Designing a small binder for an HSP20 family protein

Our target is an HSP20 family protein, a small heat shock protein, from Verrucomicrobiota. The sequence we use may be just one domain of it.

The target sequence: MTNAIADQLQRLHFASVGMPPAAWHPAVNVYAYADRLEVCVELAGVPKSEIEIEVEARRLSIRGERMAPERGCDRPPCGRLLVMEITDGAFERVLNLPVDVRVENAQATQENGMVWITLPRALA

We start from this 90-residue minibinder: DSLSLFSGDPDAYAFLAPSKNGVRLVIVFDKDPKKLKEKVKALFGVDIDGKSPEEILNKSFSPEQKEYFKKNPELYKKAVDSLKNFKKSQ

Here is the predicted structure of the unmutated complex.
């Protein structure tokens, strides 16, 4: 179990908090293995067509846009929004990675509103 | 639904493009040809019309980045192939 990597990513998260208020940033977990990192990004309601992933040797960026969760109104009168706590609009998350990764071998999957990004390590 | 990269997802484009720190992999899932063309032009910093994938890479990468590809020929092939796949979709 590698709490040190989690602590390092927490510190990197604070470095990225200076982003403008108009953007939101999704929550992430990072899991370290001997041969790879796995990153889980909470992106409920974001279709894959709205997701852009950028991988560099020591940096991961995820950006896109989430539309407001609305079901439409086929038969007026339509409902009124009374409480709005779900964030919508442009999102961006930038992570500085604690190890070098093999950029060309990055993979991502989306399941149950989570985006999983696999980053194989560039081992010696 | 699963979102898979480099495993043949027909909705995904993955490009090896230049960055300040060397190369970057950029993955997008937008199939709008105009938006994709502008994205690719921005990623490589060159006009892509009328150029082969090899010409685009040659014009966009620094000498140092080109040396990296000489040491990693399969990575160069992936970069070329991603541009070929994009140009076929145009």
């Amino acid at each position: 179990m590698t709490n040190a990597i989690a602590d390092q990513l927490q510190r990197l998260h604070f470095a990225s908090v200076g982003m403008p208020p108009a953007a939101w940033h999704p929550a992430v977990n990072v899991y370290a293995y001997a041969d790879r990192l796995e990153v889980c990004v909470e992106l409920a309601g974001v279709p894959k067509s709205e997701i852009e992933i950028e991988v560099e040797a020591r940096r991961l960026s995820i950006r896109g846009e989430r539309m407001a969760p609305e079901r439409g109104c086929d038969r007026p009168p339509c409902g009124r929004l009374l409480v709005m706590e779900i964030t919508d609009g442009a999102f961006e998350r930038v992570l500085n990675l604690p190890v070098d990764v093999r950029v060309e071998n990055a993979q991502a999957t989306q399941e149950n509103g989570m985006v999983w990004i696999t980053l194989p390590r560039a081992l010696a | 639904d699963s979102l898979s990269l480099f495993s043949g997802d027909p909705d995904a484009y993955a490009f090896l493009a230049p960055s300040k720190n060397g190369v970057r992999l950029v993955i997008v899932f937008d199939k709008d040809p105009k938006k994709l063309k502008e994205k690719v032009k921005a990623l490589f910093g060159v006009d892509i019309d009328g150029k082969s994938p090899e010409e685009i890479l040659n014009k966009s990468f620094s000498p140092e980045q080109k040396e990296y590809f000489k040491k990693n020929p399969e990575l160069y092939k992936k970069a070329v192939d991603s541009l070929k796949n994009f140009k076929k979709s145009q």

The site takes in the target's strand from Ile51 to Glu56, with Lys48 and Ser49 just before it, and a second stretch running from the loop at Arg102 into the strand at Ala108 to Gln110. The binder lays its second strand alongside the first stretch, joined by backbone hydrogen bonds. Every structure and binding effect we discuss is a computed prediction, and none is a laboratory measurement. Each step mutates the binder, beginning from the running best.

1. We change aspartate 1 to asparagine, leucine 5 to phenylalanine and leucine 25 to arginine. Asp1 has no steady contact, and Leu5 grazes the target's Ala106 and Gln107. Leu25, on the pairing strand, bonds through its backbone to the target's Val55 and rests against Val103 and Ala106. Bearing these substitutions, the binder is predicted to bind far less strongly. No reliable pose emerges. A charge on that hydrophobic patch is the likely problem, though three things change at once.

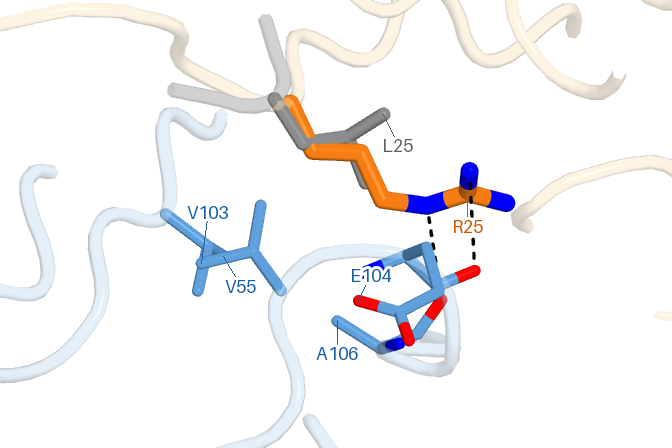
Leucine 25 to arginine near the target's Val55, Val103 and Ala106, with the old side chain gray, the new one orange and target residues blue. These views use one predicted model apiece and draw its polar contacts as dashes; some don't hold up in repeat predictions, and the text doesn't count them.

2. Now we take leucine 3 to threonine and leucine 25 to isoleucine. Leu3 has no lasting contact, while Leu25 covers the target's Val103 and Ala106. The pair leaves the predicted hold on the target much looser than the running best's. We again have no trustworthy pose. Isoleucine is just as greasy as leucine but branches next to the backbone, so shape may matter here too.

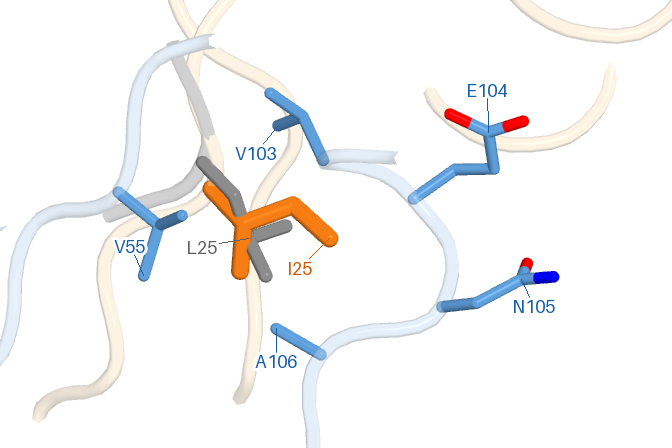
Leucine 25 to isoleucine, with the target's Val55, Val103 and Ala106.

3. Next come leucine 3 to aspartate, aspartate 11 to arginine and phenylalanine 29 to leucine. Leu3 is free of the target, Asp11 forms a salt bridge with the target's Lys48, and Phe29 lies against Lys48 and Ile51. The computed affinity trails that of the running best. Asp3 and Arg11 find no partner, and Leu29 keeps only Lys48. The binder's Leu5 and Phe6 gain contacts around the target's Ala108, while its Lys78 loses a hydrogen bond to Asn105. Reversing a charge near Lys48 plausibly contributes.

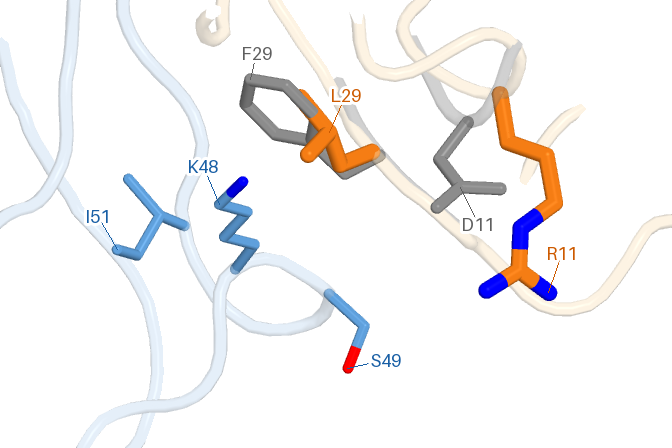
Phenylalanine 29 to leucine and aspartate 11 to arginine, by the target's Lys48, Ser49 and Ile51.

4. Consider aspartate 11 to glutamate, leucine 16 to tyrosine and valine 26 to proline. Asp11 pairs with the target's Lys48, Leu16 brushes Val103, and Val26 sits against Glu52 and Glu54. If we introduce these, what we see in the prediction is far looser binding. The complex cannot be placed with confidence. Proline is my suspect, since it lacks a backbone amide hydrogen and tends to distort a strand.

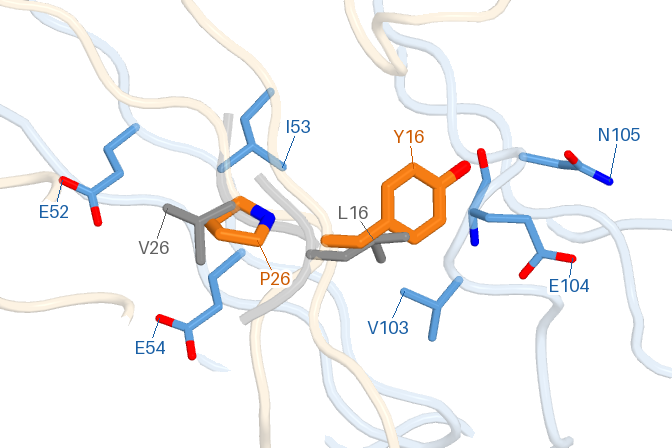
Valine 26 to proline and leucine 16 to tyrosine, laid onto the earlier pose near the target's Glu52, Glu54 and Val103.

5. We try leucine 3 to aspartate, phenylalanine 29 to alanine and aspartate 30 to glutamate. Leu3 has no partner, Phe29 meets the target's Lys48 and Ile51, and Asp30 skims Ser49. With these substitutions, the binder is expected to bind more strongly, and it becomes the running best. Ala29 still meets Lys48, Glu30 skims Ser49, and Asp3 has no steady contact. The binder's Leu5 gains packing against the target's Thr109, yet the salt bridges from Asp11 to the target's Lys48 and from Lys39 to its Glu52 disappear. The contacts hardly explain the gain, but those bridges and the ring at 29 appear dispensable.

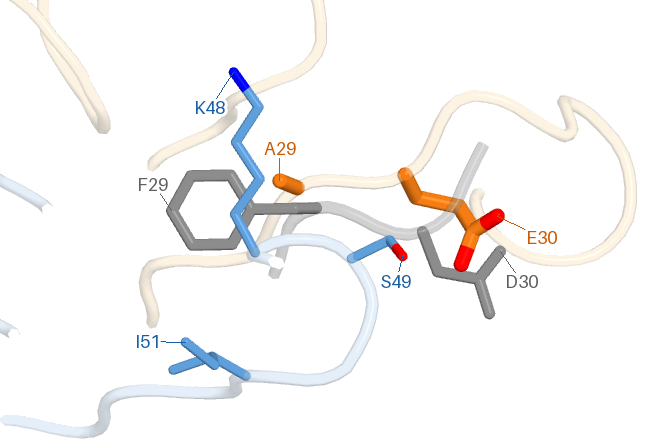
Phenylalanine 29 to alanine and aspartate 30 to glutamate, beside the target's Lys48, Ser49 and Ile51.

6. Here we have serine 4 to leucine and lysine 78 to asparagine. Ser4 lightly touches the target's Ala108 and Thr109. Lys78, on the binder's fourth helix, leans on the target's Glu104 and hydrogen bonds to Asn105. These mutations leave the modelled hold looser than the running best's. Leu4 only grazes Ala108, and Asn78 loses touch altogether, probably because it is too short to reach the loop.

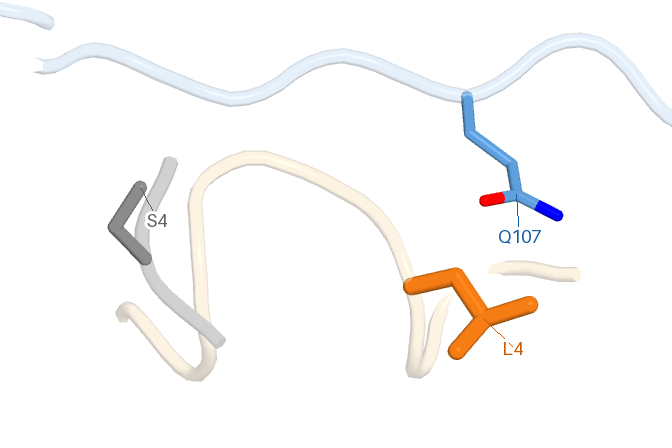
Serine 4 to leucine near the target's Gln107, with the old binder laid onto the new pose.

7. We turn to valine 23 to alanine and leucine 25 to aspartate. Val23 brushes the target's Val55, Glu56 and Val103, and Leu25 occupies its hydrophobic patch. The predicted affinity falls far behind the running best's. There is no dependable pose to inspect. Burying a carboxylate against valine and alanine, close to the target's acidic Glu104, would likely be costly.

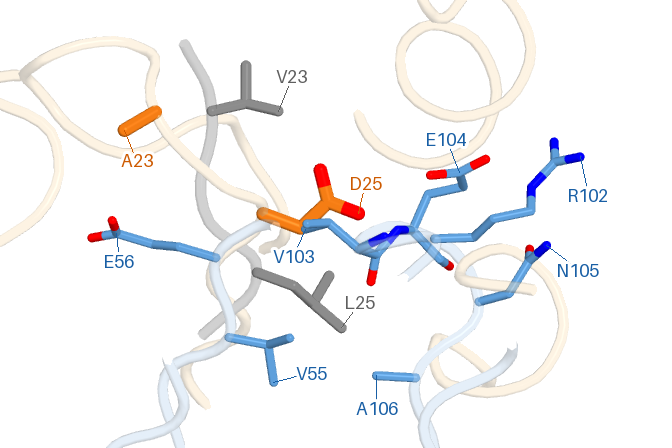
Leucine 25 to aspartate and valine 23 to alanine, laid onto the earlier pose by the target's Val55, Val103 and Ala106.

8. Take leucine 5 to lysine and leucine 75 to arginine. Leu5 nestles against the target's Lys48, Ala108 and Thr109, and Leu75 against Glu104. If we introduce both, predicted binding stays about steady, and we keep the running best. Lys5 trades its packing for a backbone hydrogen bond to Lys48. Arg75 keeps its packing and adds a salt bridge to Glu104, and the binder's Phe6 picks up the target's Ile51. Gains and losses may cancel, or an exposed salt bridge may simply be worth little.

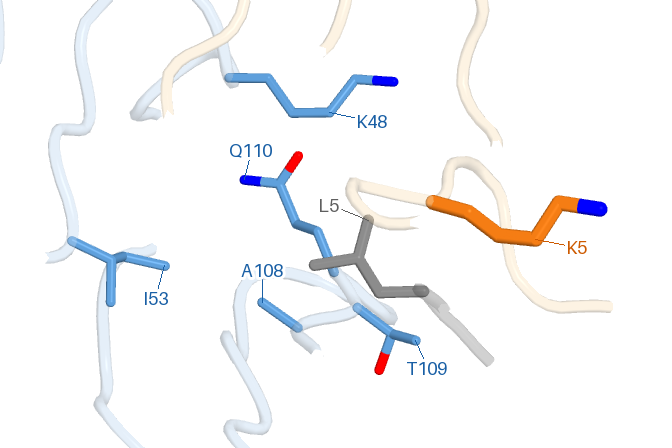
Leucine 5 to lysine, among the target's Lys48, Ala108 and Thr109.

9. We change aspartate 1 to glycine, valine 23 to proline and glycine 50 to aspartate. Asp1 skims the target's Glu111, Val23 skims Val55, Glu56 and Val103, and Gly50 has no steady contact. So substituted, the binder is computed to bind much less strongly. Pro23 keeps the same light contacts, Gly1 and Asp50 have none, and the binder's Leu5 slips off the target's Thr109. That seems too little for such a loss. Adding a proline to the strand or removing a loop glycine may strain the binder's own fold.

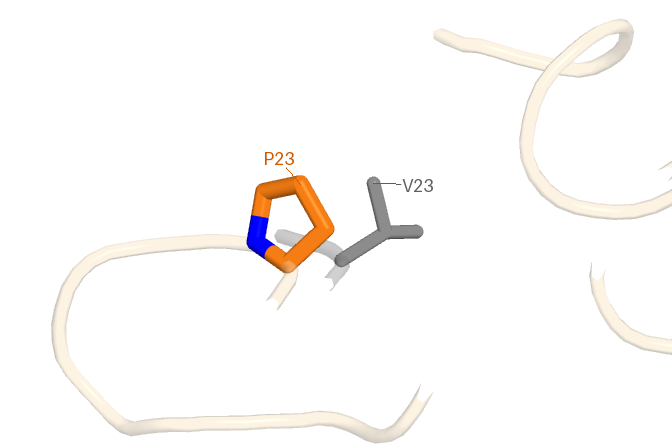
A close-up of valine 23 to proline, with no target residue near enough to be drawn.

10. Now it is aspartate 9 to phenylalanine and alanine 29 to lysine. Both old residues touch the target's Lys48, and Asp9 forms a salt bridge with it. The pair leaves the predicted hold far looser than the running best's. No convincing pose is found. We remove a negative charge beside Lys48 and add a positive one, which probably turns attraction into repulsion.

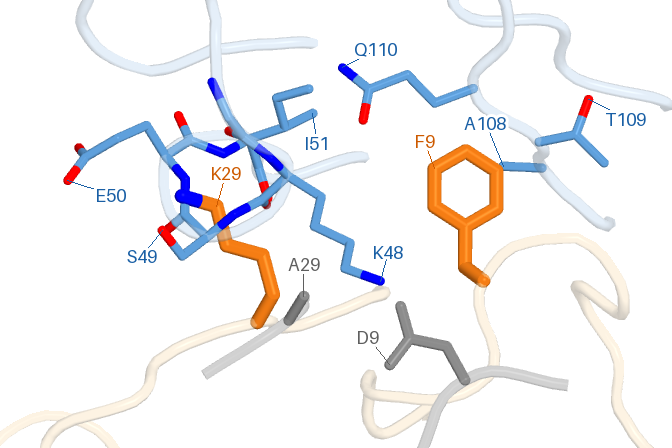
Aspartate 9 to phenylalanine and alanine 29 to lysine, laid onto the earlier pose around the target's Lys48, Ser49 and Ile51.

11. This step combines leucine 5 to methionine, aspartate 9 to tyrosine and leucine 25 to isoleucine. Leu5 and Asp9 both engage the target's Lys48, Leu5 also reaches Ala108 and Thr109, and Leu25 lies on Val103 and Ala106. The expected affinity trails the running best's by a wide margin. The pose is uncertain. Isoleucine at 25 and an aromatic at 9 have each accompanied a large predicted loss already, so either could be responsible.

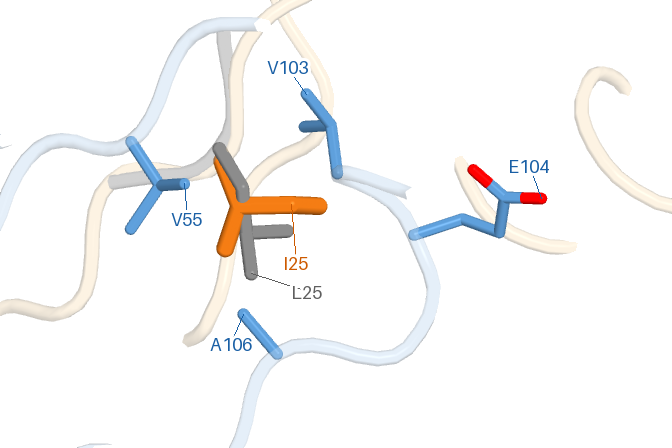
Leucine 25 to isoleucine, facing the target's Val55, Val103 and Ala106.

12. Consider valine 28 to leucine and leucine 57 to isoleucine. Val28 rests on the target's Glu52, while Leu57, in the binder's second helix, has no steady contact. If we introduce these, we see tighter predicted binding, and this is our new running best. Leu28 only brushes the target's Ile51 and Glu52, and Ile57 stays out of the interface. Their contacts do not account for the gain, though better packing within the binder might.

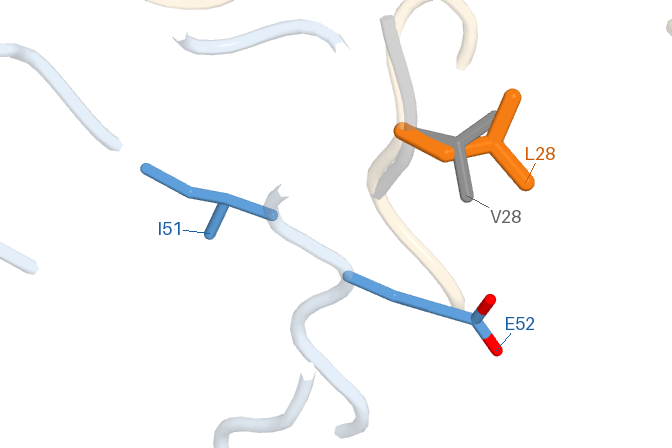
Valine 28 to leucine, next to the target's Ile51 and Glu52.

13. Next are leucine 25 to phenylalanine and leucine 75 to tyrosine. Leu25 contacts the target's Val55, Val103 and Ala106, and Leu75 contacts Glu104. Bearing these substitutions, the binder is predicted to bind less strongly. Phe25 keeps its partners and adds Glu104, and Tyr75 hydrogen bonds to Arg102 and Glu104. The binder's Arg24 and Val26 gain packing too, but its Phe6 loses a backbone bond that the running best makes to the target's Ala108. Perhaps the larger rings shift the binder at the expense of that bond.

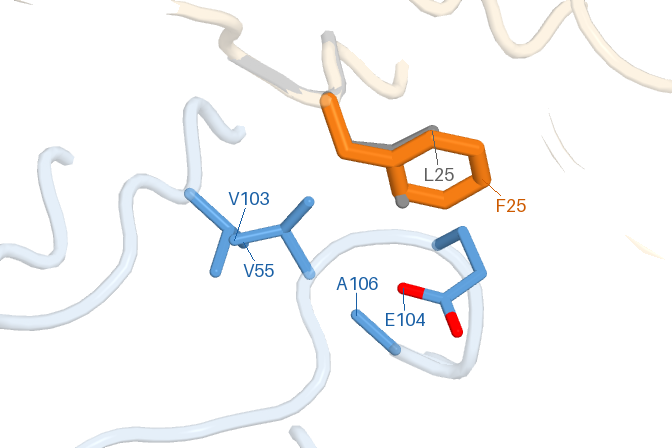
Leucine 25 to phenylalanine, with the target's Val55, Val103, Glu104 and Ala106.

14. We try serine 19 to isoleucine, leucine 25 to valine and glutamate 74 to serine. Ser19 grazes the target's Glu56, Glu74 grazes Arg102, and Leu25 spans Val103 and Ala106. These leave the computed hold much looser than the running best's. Ile19 now presses on Glu56 and Ser74 touches nothing steadily. Val25 keeps the backbone bond and Val103 but no longer packs against Ala106, and the binder's Lys78 comes off the target's Glu104. Valine seems too short to fill the patch.

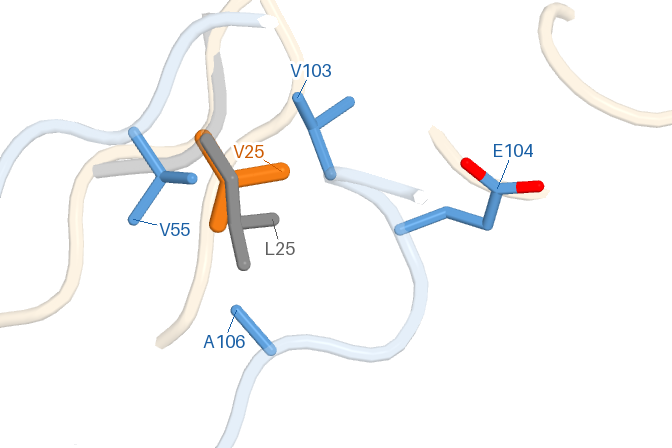
Leucine 25 to valine, near the target's Val55, Val103 and Ala106.

15. Here come serine 7 to isoleucine, leucine 16 to lysine and lysine 78 to serine. Ser7 skims the target's Ala108, while Leu16 and Lys78 both lie against Glu104. The predicted affinity is far below the running best's. Ile7 and Ser78 have no steady contact, and Lys16 hardly reaches Glu104 despite its opposite charge. As in step 6, the suggestion is that this loop needs close packing.

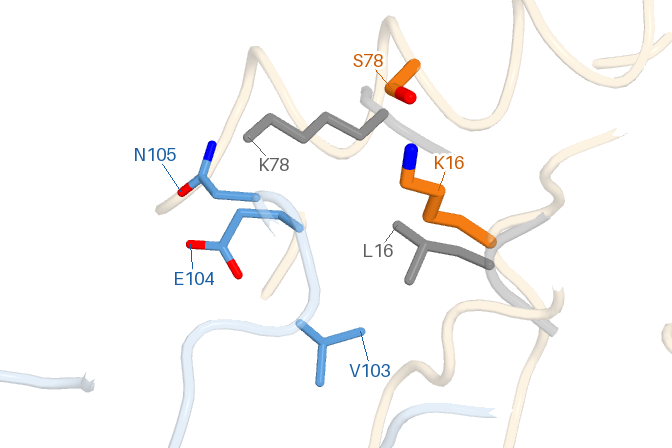
Lysine 78 to serine and leucine 16 to lysine, beside the target's Val103, Glu104 and Asn105.

16. Take serine 2 to tyrosine, aspartate 9 to glutamine and arginine 24 to methionine. Ser2 has no partner, Asp9 makes a salt bridge to the target's Lys48, and Arg24 makes one to Glu54. If we introduce these, the modelled binding is far looser. Tyr2 stays free, Gln9 just brushes Lys48, and Met24 lies on Glu54 and Glu56. The binder's Ser19 gains a hydrogen bond to the target's Glu56, but Phe6 and Ala29 let go of the target's Ala108 and Lys48, respectively. Losing both charge pairs is the likely cost.

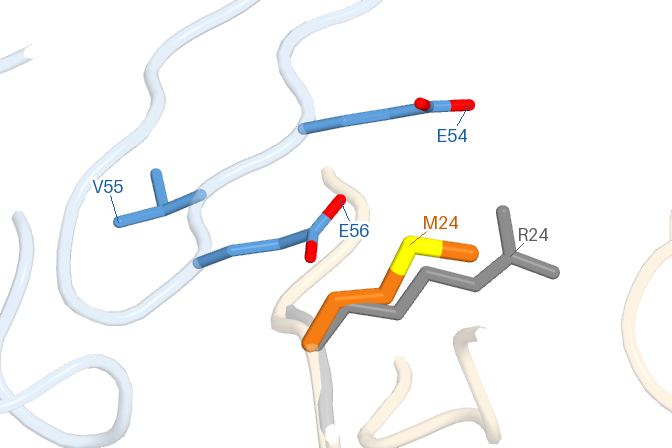
Arginine 24 to methionine by the target's Glu54, Val55 and Glu56, with the old binder laid onto the new pose.

17. We change serine 2 to aspartate and leucine 5 to asparagine. Ser2 is out of contact, and Leu5 meets the target's Lys48, Ala108 and Thr109. With these substitutions, the binder is expected to bind with about unchanged strength, and the running best stands. Asp2 stays free and Asn5 merely grazes Ala108. The binder's Phe6 loses its backbone bond, and its Lys78 loses packing on the target's Glu104. Position 5 looks tolerant, and neither lost contact can alone explain the earlier declines.

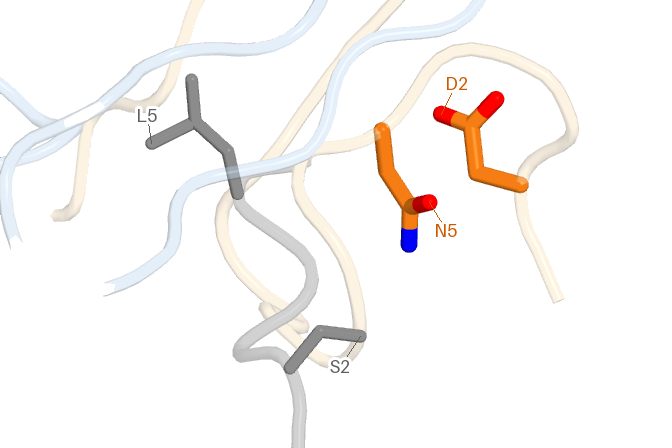
Leucine 5 to asparagine and serine 2 to aspartate, with the old binder laid onto the new pose and no target residue close enough to draw.

18. Now we have aspartate 9 to leucine, leucine 16 to isoleucine and serine 62 to tyrosine. Asp9 pairs with the target's Lys48, Leu16 rests on Glu104, and Ser62 has no steady contact. These leave the predicted hold far looser than the running best's. Ile16 keeps Glu104 and Tyr62 finds no partner. Leu9 moves to the target's Ser49, and the binder's Ala29 and Phe6 again lose their contacts. The common thread with step 16 is the missing aspartate, which may tether this loop to Lys48.

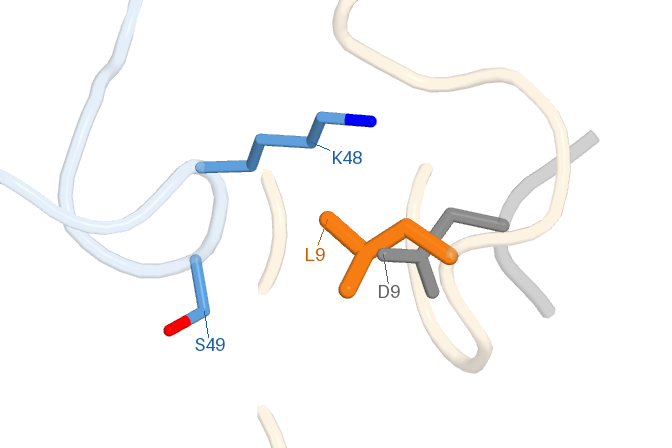
Aspartate 9 to leucine near the target's Lys48 and Ser49, with the old binder laid onto the new pose.

The best design overall comes from step 12, with a confidently modelled interface and predicted binding far better than the start's. It carries leucine 3 to aspartate, phenylalanine 29 to alanine and aspartate 30 to glutamate from step 5, plus valine 28 to leucine and leucine 57 to isoleucine.

Its sequence is: DSDSLFSGDPDAYAFLAPSKNGVRLVILAEKDPKKLKEKVKALFGVDIDGKSPEEIINKSFSPEQKEYFKKNPELYKKAVDSLKNFKKSQ

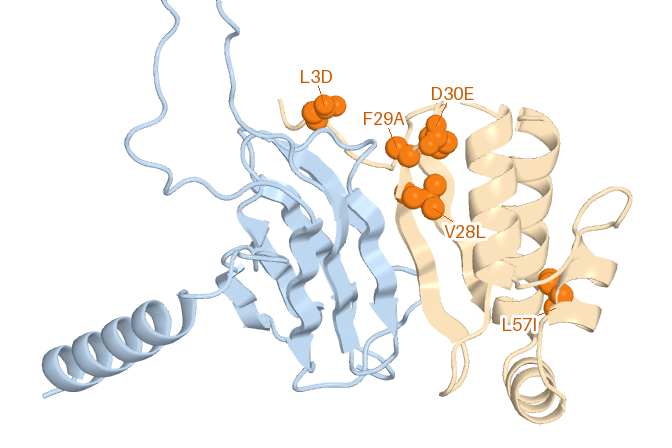
The whole final complex, with the target pale blue, the binder pale orange and the side chains that differ from the start as orange spheres.

So what does this target want? The predictions favor an intact binder strand, with Leu25 and Ile27 bonding through their backbones to the target's Val55 and Ile53. At 25 they favor leucine against the target's Val103 and Ala106. Every variant with a charged, beta-branched or aromatic residue there fares worse, though always alongside other mutations.

They also favor an aspartate at binder position 9 for the target's Lys48 and, on thinner evidence, an arginine at 24 for its Glu54. Around the target's Glu104, they favor packing from the binder's Leu16, Leu75 and a long Lys78. Alanine suffices at 29, and position 5 accepts polar residues, in a loop whose Asp3 and Phe6 make backbone bonds to the target's Gln110 and Ala108. What the predictions steer us away from is proline in the pairing strand, short side chains at 78, and losing the acidic partner of the target's Lys48 at position 9.